The target is a protein from Eubacteriales bacteria that contains a cro/C1-type helix-turn-helix domain. The binder is a nanobody, numbered sequentially along its chain rather than by an antibody scheme. All structures and outcomes here are model predictions, with no experimental test behind them.

Target sequence: MTSKSLLVVSAEKVQIKMAEHCMNPYDLCSKAGISSPSYQRIIKTGNCKISTLGKIAKALDVPVTDIIQEAIAIADNGN

Starting nanobody: EVQLVESGGGVVQPGGSLRLSCVASRIPSDPPLIAWYRQTPGNQRDWLATILGGTLIRYADSVKGRFTVSRDNAKNTVYLQMNSLRPEDTALYYCRDLMPNYWGQGTLVTVSS

Backbone model:
Amino acid sequence: MTSKSLLVVSAEKVQIKMAEHCMNPYDLCSKAGISSPSYQRIIKTGNCKISTLGKIAKALDVPVTDIIQEAIAIADNGN
Amino acid sequence: EVQLVESGGGVVQPGGSLRLSCVASRIPSDPPLIAWYRQTPGNQRDWLATILGGTLIRYADSVKGRFTVSRDNAKNTVYLQMNSLRPEDTALYYCRDLMPNYWGQGTLVTVSS
């Protein structure tokens, strides 16, 4: 039985937007007000709290929908 | 420590072309995000283009249709093909991996008649 958060961050979309803003991971963490371990976990797993996702989106000046994965049958509940 | 080295800059007339190279000094652990930037004196660096992996490519509106990014993973090299060059493209050009976080010396492109 496997479950995941409905809001899964796309590391690719986040990193593309970081490059467009000339931001490294330190810059993003500083502007978003998040810790480096949280950033690393989010990039590796896609999992984060809704509040953290909002901080990242605000730091990148994009809507949240620009940095999440499409929720296409990713959350197979193991039925 | 991975260093990125830019090369291929030079002097070219308006309408001309140049191909810049971005070579990694060591093999990165995964195909990294590589982005191209340029800078004129007294200004911030401007983002130009990004390639992530081999297939995700983005361009700034100012260079779309004139600049093309490509990657040769066997050579750890990313190229920036610049066509239809204009005097305003005169700048110091940089490539950068998101990690680690310092800028190299860049390669100078001068577009003048």

The site runs along a target helix bearing Glu12, Gln15, Ile16, Met18, Ala19 and Glu20, through a loop of Cys22, Met23 and Asn24, and on to Pro25. At the start, the nanobody's CDR loops lie against this stretch. From its framework, Tyr37 hydrogen-bonds to the backbone of target Ala19, and Trp47 rests on Ala19 and Glu20. Each step changes the best design so far and is compared with it.

## Step 1: Positions 52 and 96

Leu52Ser replaces a CDR2 leucine lying against the target's Glu12, and Arg96Thr replaces a CDR3 arginine that only grazes target Cys22 and Asn24. The design ranks higher, and both changes are kept.

Ser52 hydrogen-bonds to Glu12, as do the backbones of binder Gly54 and Thr55, while Thr96 makes no lasting contact. Surrounding a carboxylate with hydrogen-bond donors is a plausible source of the gain.

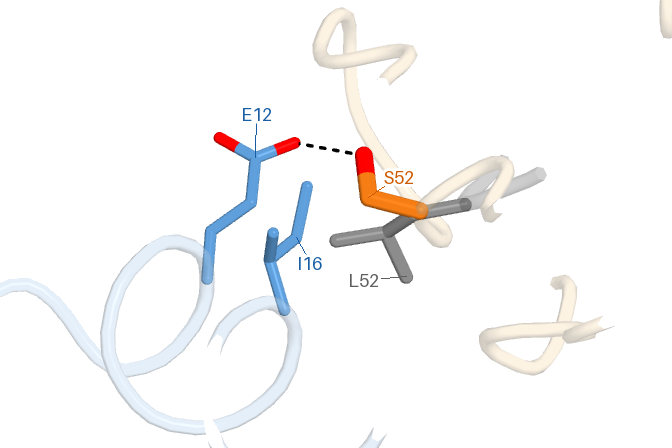
Leu52Ser near target Glu12 and Ile16, with the old side chain in gray, the new one in orange and target residues in blue. Dashes in these pictures mark polar contacts in a single prediction; a bond that most other predictions lack is treated as absent in the text.

## Step 2: Positions 52, 56, 99 and 101

Ser52Tyr replaces that serine, and Leu56Thr replaces a leucine touching target Glu12 and Ile16. In CDR3, Met99Leu and Asn101Asp alter residues that just brush target Asn24. Predicted binding is stronger, so all four carry forward.

Tyr52 spreads over Glu12, Gln15 and Ile16, and Thr56 hydrogen-bonds to Glu12, although the backbone bonds from binder positions 54 and 55 disappear. Leu99 settles on target Cys22 and Met23, and Asp101 hydrogen-bonds to Asn24. Both ends of the site gain contacts, so no single change can take the credit.

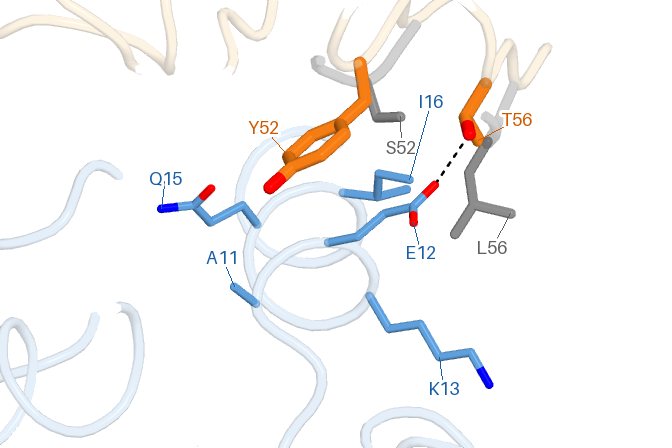
Ser52Tyr and Leu56Thr with target Glu12, Gln15 and Ile16.

## Step 3: Positions 33 and 99

Leu33Ser shrinks a CDR1 side chain resting on target Gln15 and Ile16, while Leu99Tyr enlarges the one on Cys22 and Met23. The modelled interface deteriorates sharply, and the pair is discarded.

The binder can no longer be placed reliably, so there are no new contacts to read. Serine may leave a gap over the helix, or tyrosine may crowd the loop.

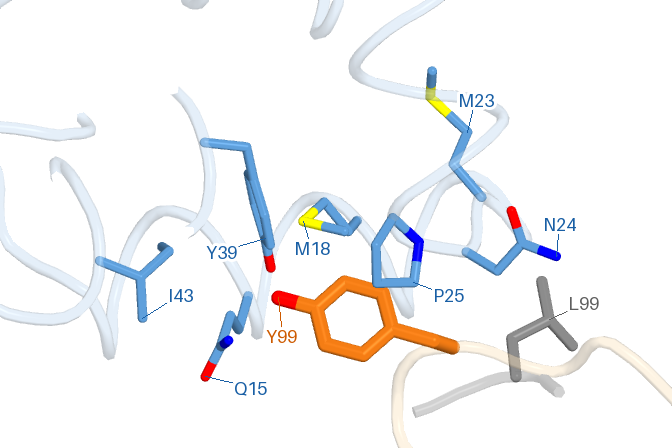
Leu99Tyr, overlaid on the earlier design's pose, near target Gln15, Met18, Met23 and Asn24.

## Step 4: Positions 52, 96 and 99

Tyr52Phe removes the hydroxyl from the ring covering target Glu12, Gln15 and Ile16. Thr96Arg restores arginine at a position without steady contact, and Leu99Ile reshapes the residue on target Cys22 and Met23. The variant ranks lower and is set aside.

Phe52 loses Gln15, Ile99 shifts onto it, and Arg96 reaches Cys22. Binder Arg58 also leaves target Ile16. The missing hydroxyl is one suspect among several.

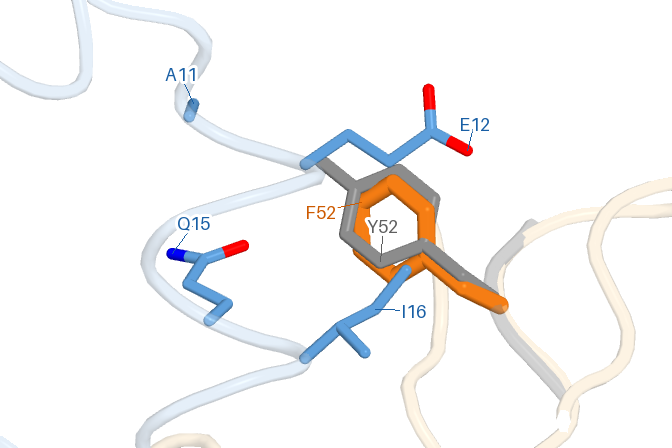
Tyr52Phe beside target Glu12, Gln15 and Ile16.

## Step 5: Positions 52 and 96

Tyr52Phe, on the target helix, and Thr96Arg, at the margin of the interface, now come with Leu99 left alone. The pair is predicted to destabilize the complex and is not kept.

Phe52 again lacks the contact with target Gln15, and Arg96 merely skims the target loop. Leu99Ile is therefore not needed to produce a setback.

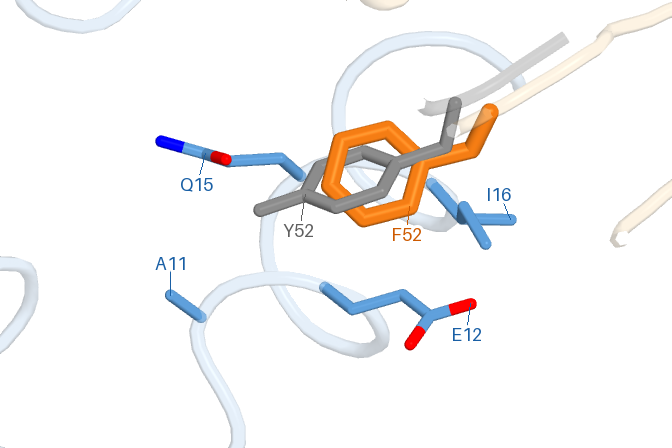
Tyr52Phe with target Ala11, Glu12, Gln15 and Ile16.

## Step 6: Positions 52 and 56

Tyr52Asp puts an acid in place of the ring on the helix, and Thr56Lys replaces the threonine bonded to target Glu12. Predicted binding is much weaker, and both are dropped.

No dependable pose emerges. Aspartate would give up the ring's packing and bring a negative charge near Glu12, a likely cost that the lysine does not appear to offset.

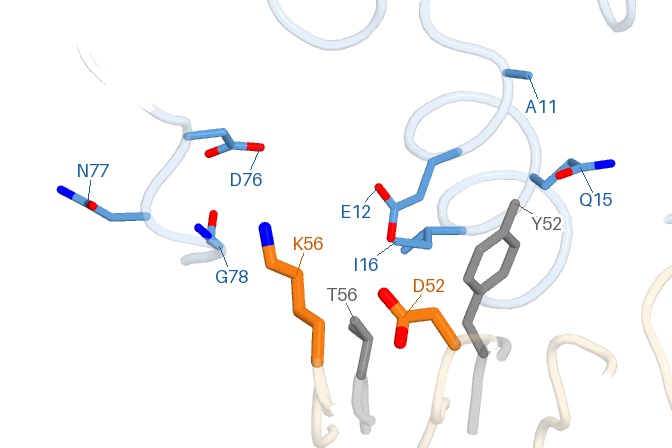
Tyr52Asp and Thr56Lys near target Glu12, Gln15 and Ile16.

## Step 7: Positions 52 and 99

Tyr52Phe again alters the ring on the helix, this time alongside Leu99Ile at target Cys22 and Met23, with Thr96 retained. The design ranks lower and is left behind.

Phe52 holds only target Glu12, while Ile99 touches Ala19 and Met23. Tyr52Phe is never tested alone, but it is common to steps 4, 5 and 7, and each time the ring loses Gln15. That suggests the hydroxyl helps seat it.

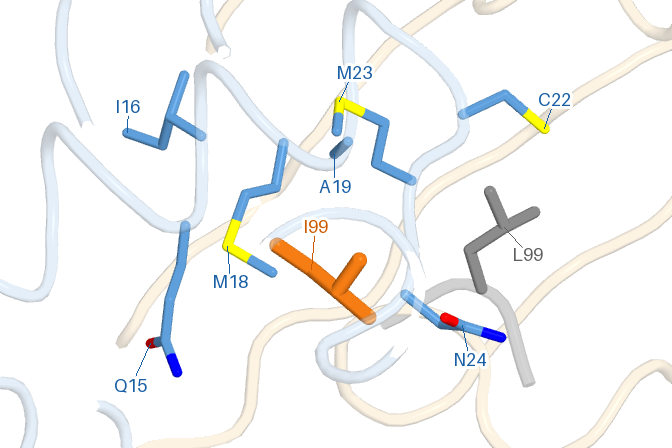
Leu99Ile among target Gln15, Ala19, Cys22 and Met23.

## Step 8: Positions 96 and 98

Thr96Ser trims a residue with no regular target contact. Leu98Ile moves the branch point of a CDR3 side chain lying on target Gln15 and Pro25. The modelled interface improves, making this the best design so far.

Ile98 now sits on target Ala19, Cys22 and Asn24. Its neighbor Leu99 takes up Gln15, and Asp101 adds packing against Asn24. Ser96 stays out of contact, so a better fit of isoleucine where the helix meets the loop is the likelier explanation.

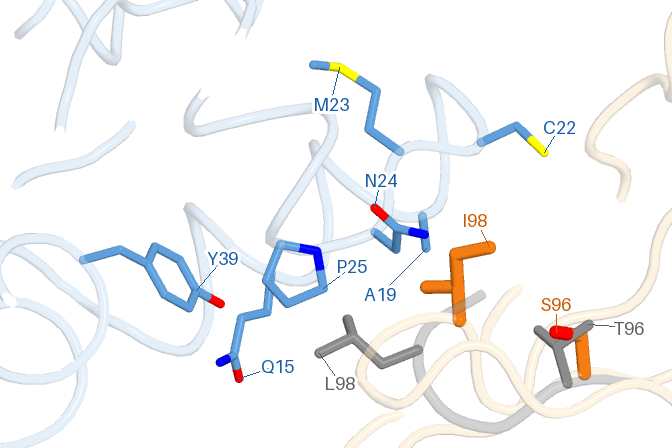
Leu98Ile and Thr96Ser with target Gln15, Ala19, Cys22, Asn24 and Pro25.

## Step 9: Positions 58, 98 and 99

Arg58Tyr replaces a CDR2 residue leaning on target Ile16. Ile98Pro alters the contact with Ala19, Cys22 and Asn24, and Leu99Phe the one with Gln15. Predicted binding is weaker, so none is adopted.

Tyr58 gains a hydrogen bond to target Glu12 as Thr56 loses its own, and Phe99 covers Gln15, Met18 and Pro25. Pro98, however, scarcely reaches the target. Losing the isoleucine's packing may outweigh what the rings add.

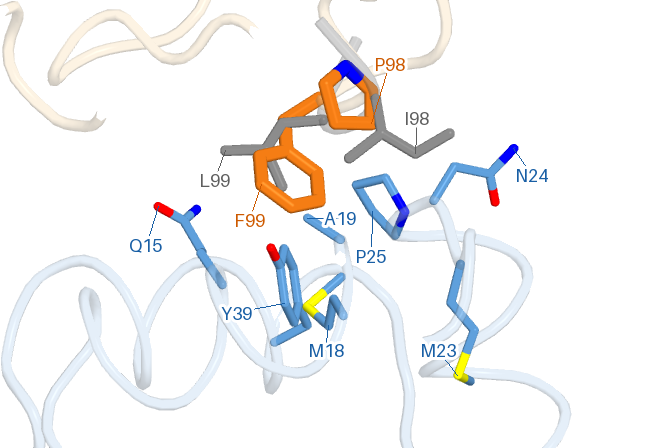
Leu99Phe and Ile98Pro near target Gln15, Met18, Ala19, Asn24 and Pro25.

## Step 10: Positions 56 and 58

Thr56Asn replaces a hydrogen-bond partner of target Glu12, and Arg58Asn shortens the side chain on Ile16. The variant ranks far lower and is discarded.

Asn56 makes no steady contact, and Asn58 only brushes the helix. Farther away, binder Ile98 loses target Cys22 and Asn24. Asparagine can donate hydrogen bonds, but here it seems to lack the right geometry.

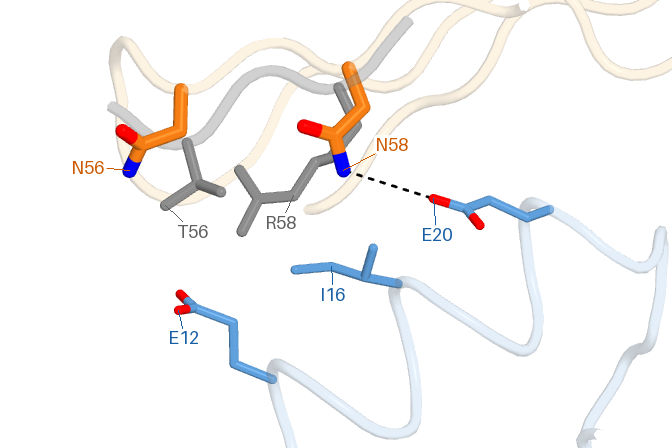
Arg58Asn and Thr56Asn facing target Glu12, Ile16 and Glu20.

## Step 11: Positions 52, 56, 99 and 101

In the best design so far, Tyr52 packs on target Glu12 and Ile16 and hydrogen-bonds to Gln15. Tyr52His shrinks that ring, Thr56Ser trims the partner of Glu12, Leu99Ala cuts back the residue on Gln15, and Asp101Thr replaces the partner of Asn24. Together they are predicted to destabilize the complex greatly and are dropped.

Ser56 keeps its bond, but His52 touches only Glu12, Ala99 moves to Asn24, and Thr101 hardly meets the target. These side chains probably leave too much of the site uncovered.

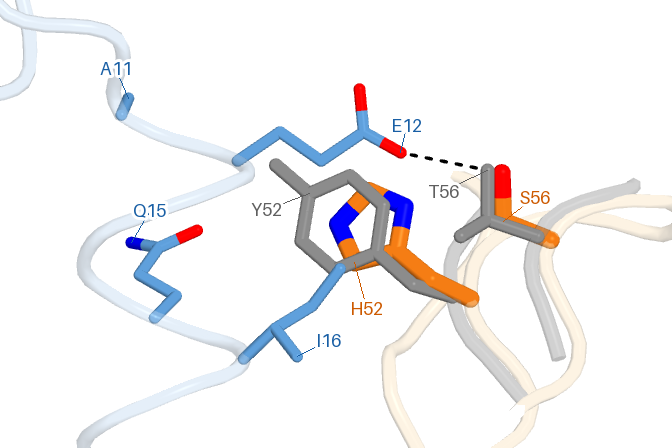
Tyr52His and Thr56Ser with target Glu12, Gln15 and Ile16.

## Step 12: Positions 52 and 98

Tyr52Trp enlarges the ring on target Glu12, Gln15 and Ile16, and Ile98Trp enlarges the residue on Ala19, Cys22 and Asn24. The modelled interface deteriorates badly, and neither is kept.

Trp52 reproduces the tyrosine's contacts, including the hydrogen bond. Trp98 touches only Gln15, and the binder's framework Trp103 loses Cys22. This points toward position 98, where a large ring may not fit against the target loop.

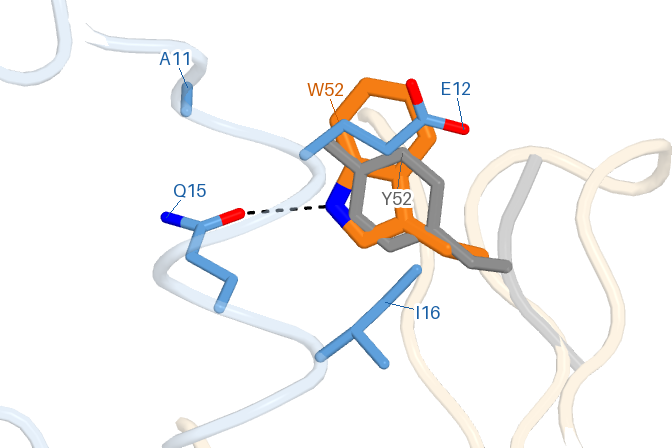
Tyr52Trp against target Glu12, Gln15 and Ile16.

## Step 13: Positions 33, 52 and 98

Leu33Asn makes the residue on target Gln15 and Ala19 polar, Ile98Asn does the same at Ala19, Cys22 and Asn24, and Tyr52Gly removes the ring from the helix. Predicted binding is far weaker, so the variant is set aside.

All three new residues make only glancing contact. The backbone of binder Gly54 bonds to target Glu12 again, but that apparently cannot replace so much buried nonpolar surface.

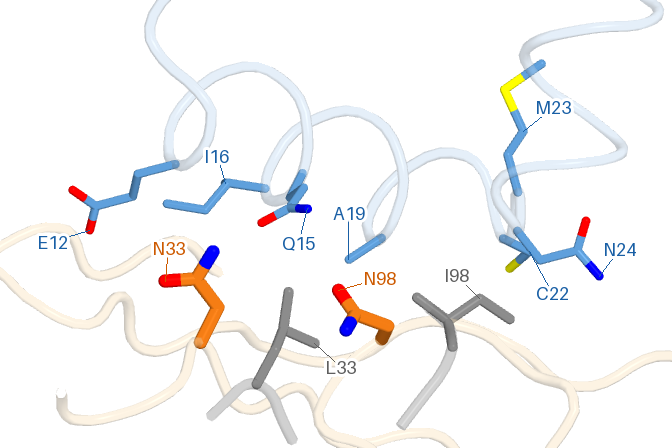
Ile98Asn and Leu33Asn near target Gln15, Ile16, Ala19, Cys22 and Asn24.

## Step 14: Positions 52, 56 and 58

Tyr52Arg and Thr56Arg put positive charges at two positions touching target Glu12, while Arg58His replaces the arginine on Ile16. The design ranks lower and is not carried forward.

Both new arginines form salt bridges with Glu12, Arg52 also hydrogen-bonds to Gln15, and His58 stays on Ile16. Yet position 52 no longer covers Ile16, and binder Leu33 loses target Ala19. Flexible, well-hydrated side chains are costly to pin down, which may explain why the charge pairing falls short.

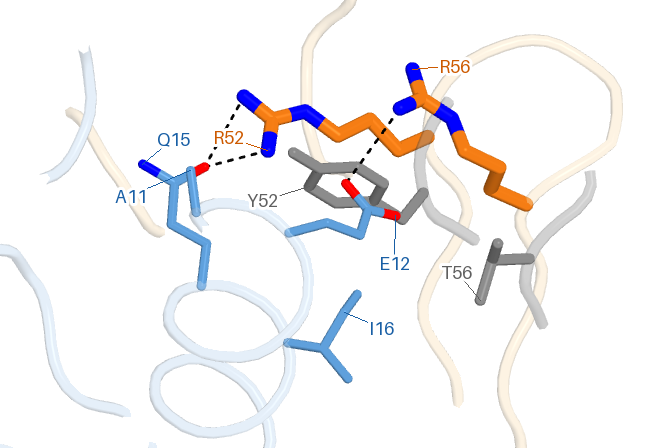
Tyr52Arg and Thr56Arg around target Glu12, Gln15 and Ile16.

## Step 15: Positions 34, 54 and 100

Ile34Met in CDR1, Gly54Leu in CDR2 and Pro100Gly in CDR3 all alter residues with no steady hold on the target. The combination is predicted to stabilize the complex and becomes the best design so far.

None of the new residues makes lasting contact either, though binder Ile98 adds target Met23. The loops may settle differently, but the contacts do little to explain the gain.

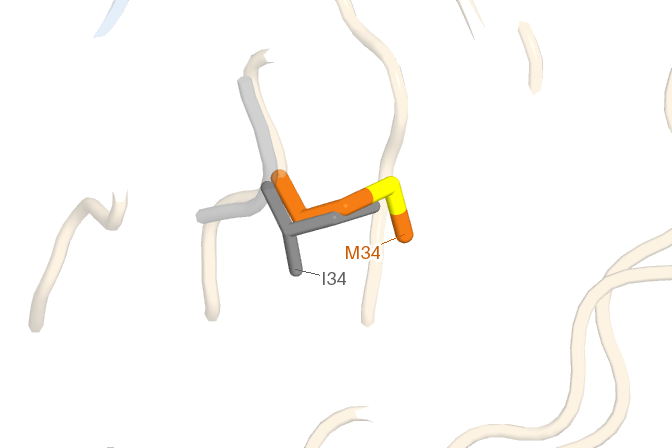
Ile34Met, with no target residue close enough to be drawn.

## Step 16: Positions 32 and 57

Pro32Glu in CDR1 and Ile57Thr in CDR2 replace residues that do not regularly touch the target. The ranking is essentially unchanged, and the best design so far stays.

Neither new side chain engages the target. Binder Tyr52 and Thr56 lose their hydrogen bonds, while Leu33 regains target Ile16, a caution against reading too much into any one modelled bond.

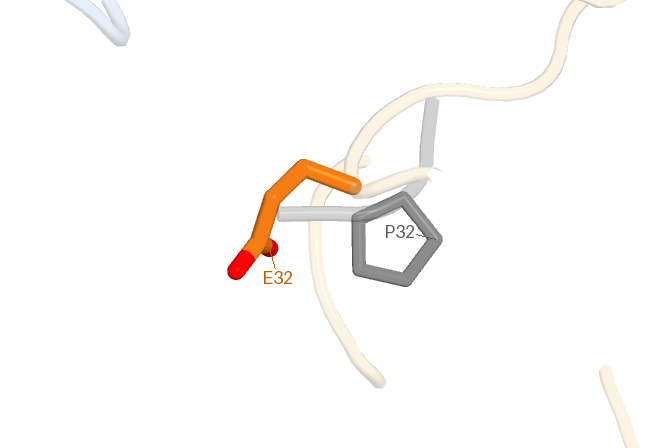
Pro32Glu, with no target residue near enough to show.

## Step 17: Positions 31, 52, 98 and 99

Pro31Leu alters a CDR1 residue without steady contact, and Tyr52Ile replaces the ring on the helix. Ile98Gln changes the residue on target Ala19 and the adjoining loop, and Leu99Ile the one on Gln15 and Met18. The variant ranks far lower and is discarded.

Its pose is too uncertain to interpret. Disturbing the packing at positions 52 and 98 together is a plausible cause.

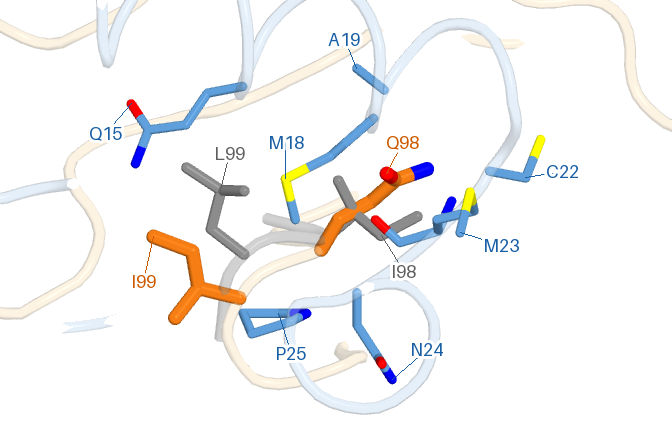
Ile98Gln and Leu99Ile near target Gln15, Met18, Ala19, Cys22, Met23 and Asn24.

## The resulting design

The best design overall comes from step 15. It ranks far above the start, with a confidently modelled interface, and carries Ile34Met, Leu52Tyr, Gly54Leu, Leu56Thr, Arg96Ser, Leu98Ile, Met99Leu, Pro100Gly and Asn101Asp.

Final nanobody: EVQLVESGGGVVQPGGSLRLSCVASRIPSDPPLMAWYRQTPGNQRDWLATIYGLTTIRYADSVKGRFTVSRDNAKNTVYLQMNSLRPEDTALYYCSDILGDYWGQGTLVTVSS

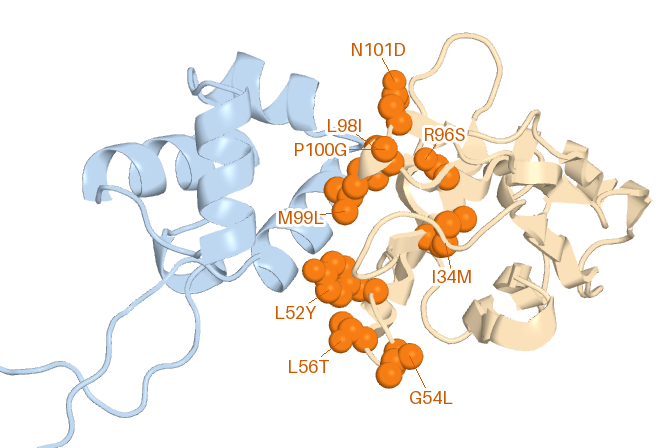
The final complex, with the target in pale blue, the binder in pale orange and side chains that differ from the start as orange spheres.

## What this target wants

The predictions favor a nonpolar center flanked by well-placed polar groups. In the center, binder Leu33 covers target Gln15 and Ala19, Ile98 fits against Ala19 and the loop from Cys22 to Asn24, and Leu99 lies on Gln15 and Met18. Framework Tyr37, Trp47 and Trp103 support this patch around target Ala19, Glu20 and Cys22, though they are never varied.

On one flank, the predictions favor tyrosine at binder position 52, packing on target Glu12 and Ile16 and bonding to Gln15, with a small hydroxyl side chain at 56 for Glu12. On the other, they favor Asp101 facing target Asn24, with a small residue at position 96.

Because the changes come in groups, the warnings are inferences. The predictions argue against polar residues at binder position 33, against proline, tryptophan or polar residues at 98, and against trading Tyr52 for phenylalanine or a small or charged side chain. Even salt bridges to target Glu12 appear to be a poor exchange for close packing along the helix.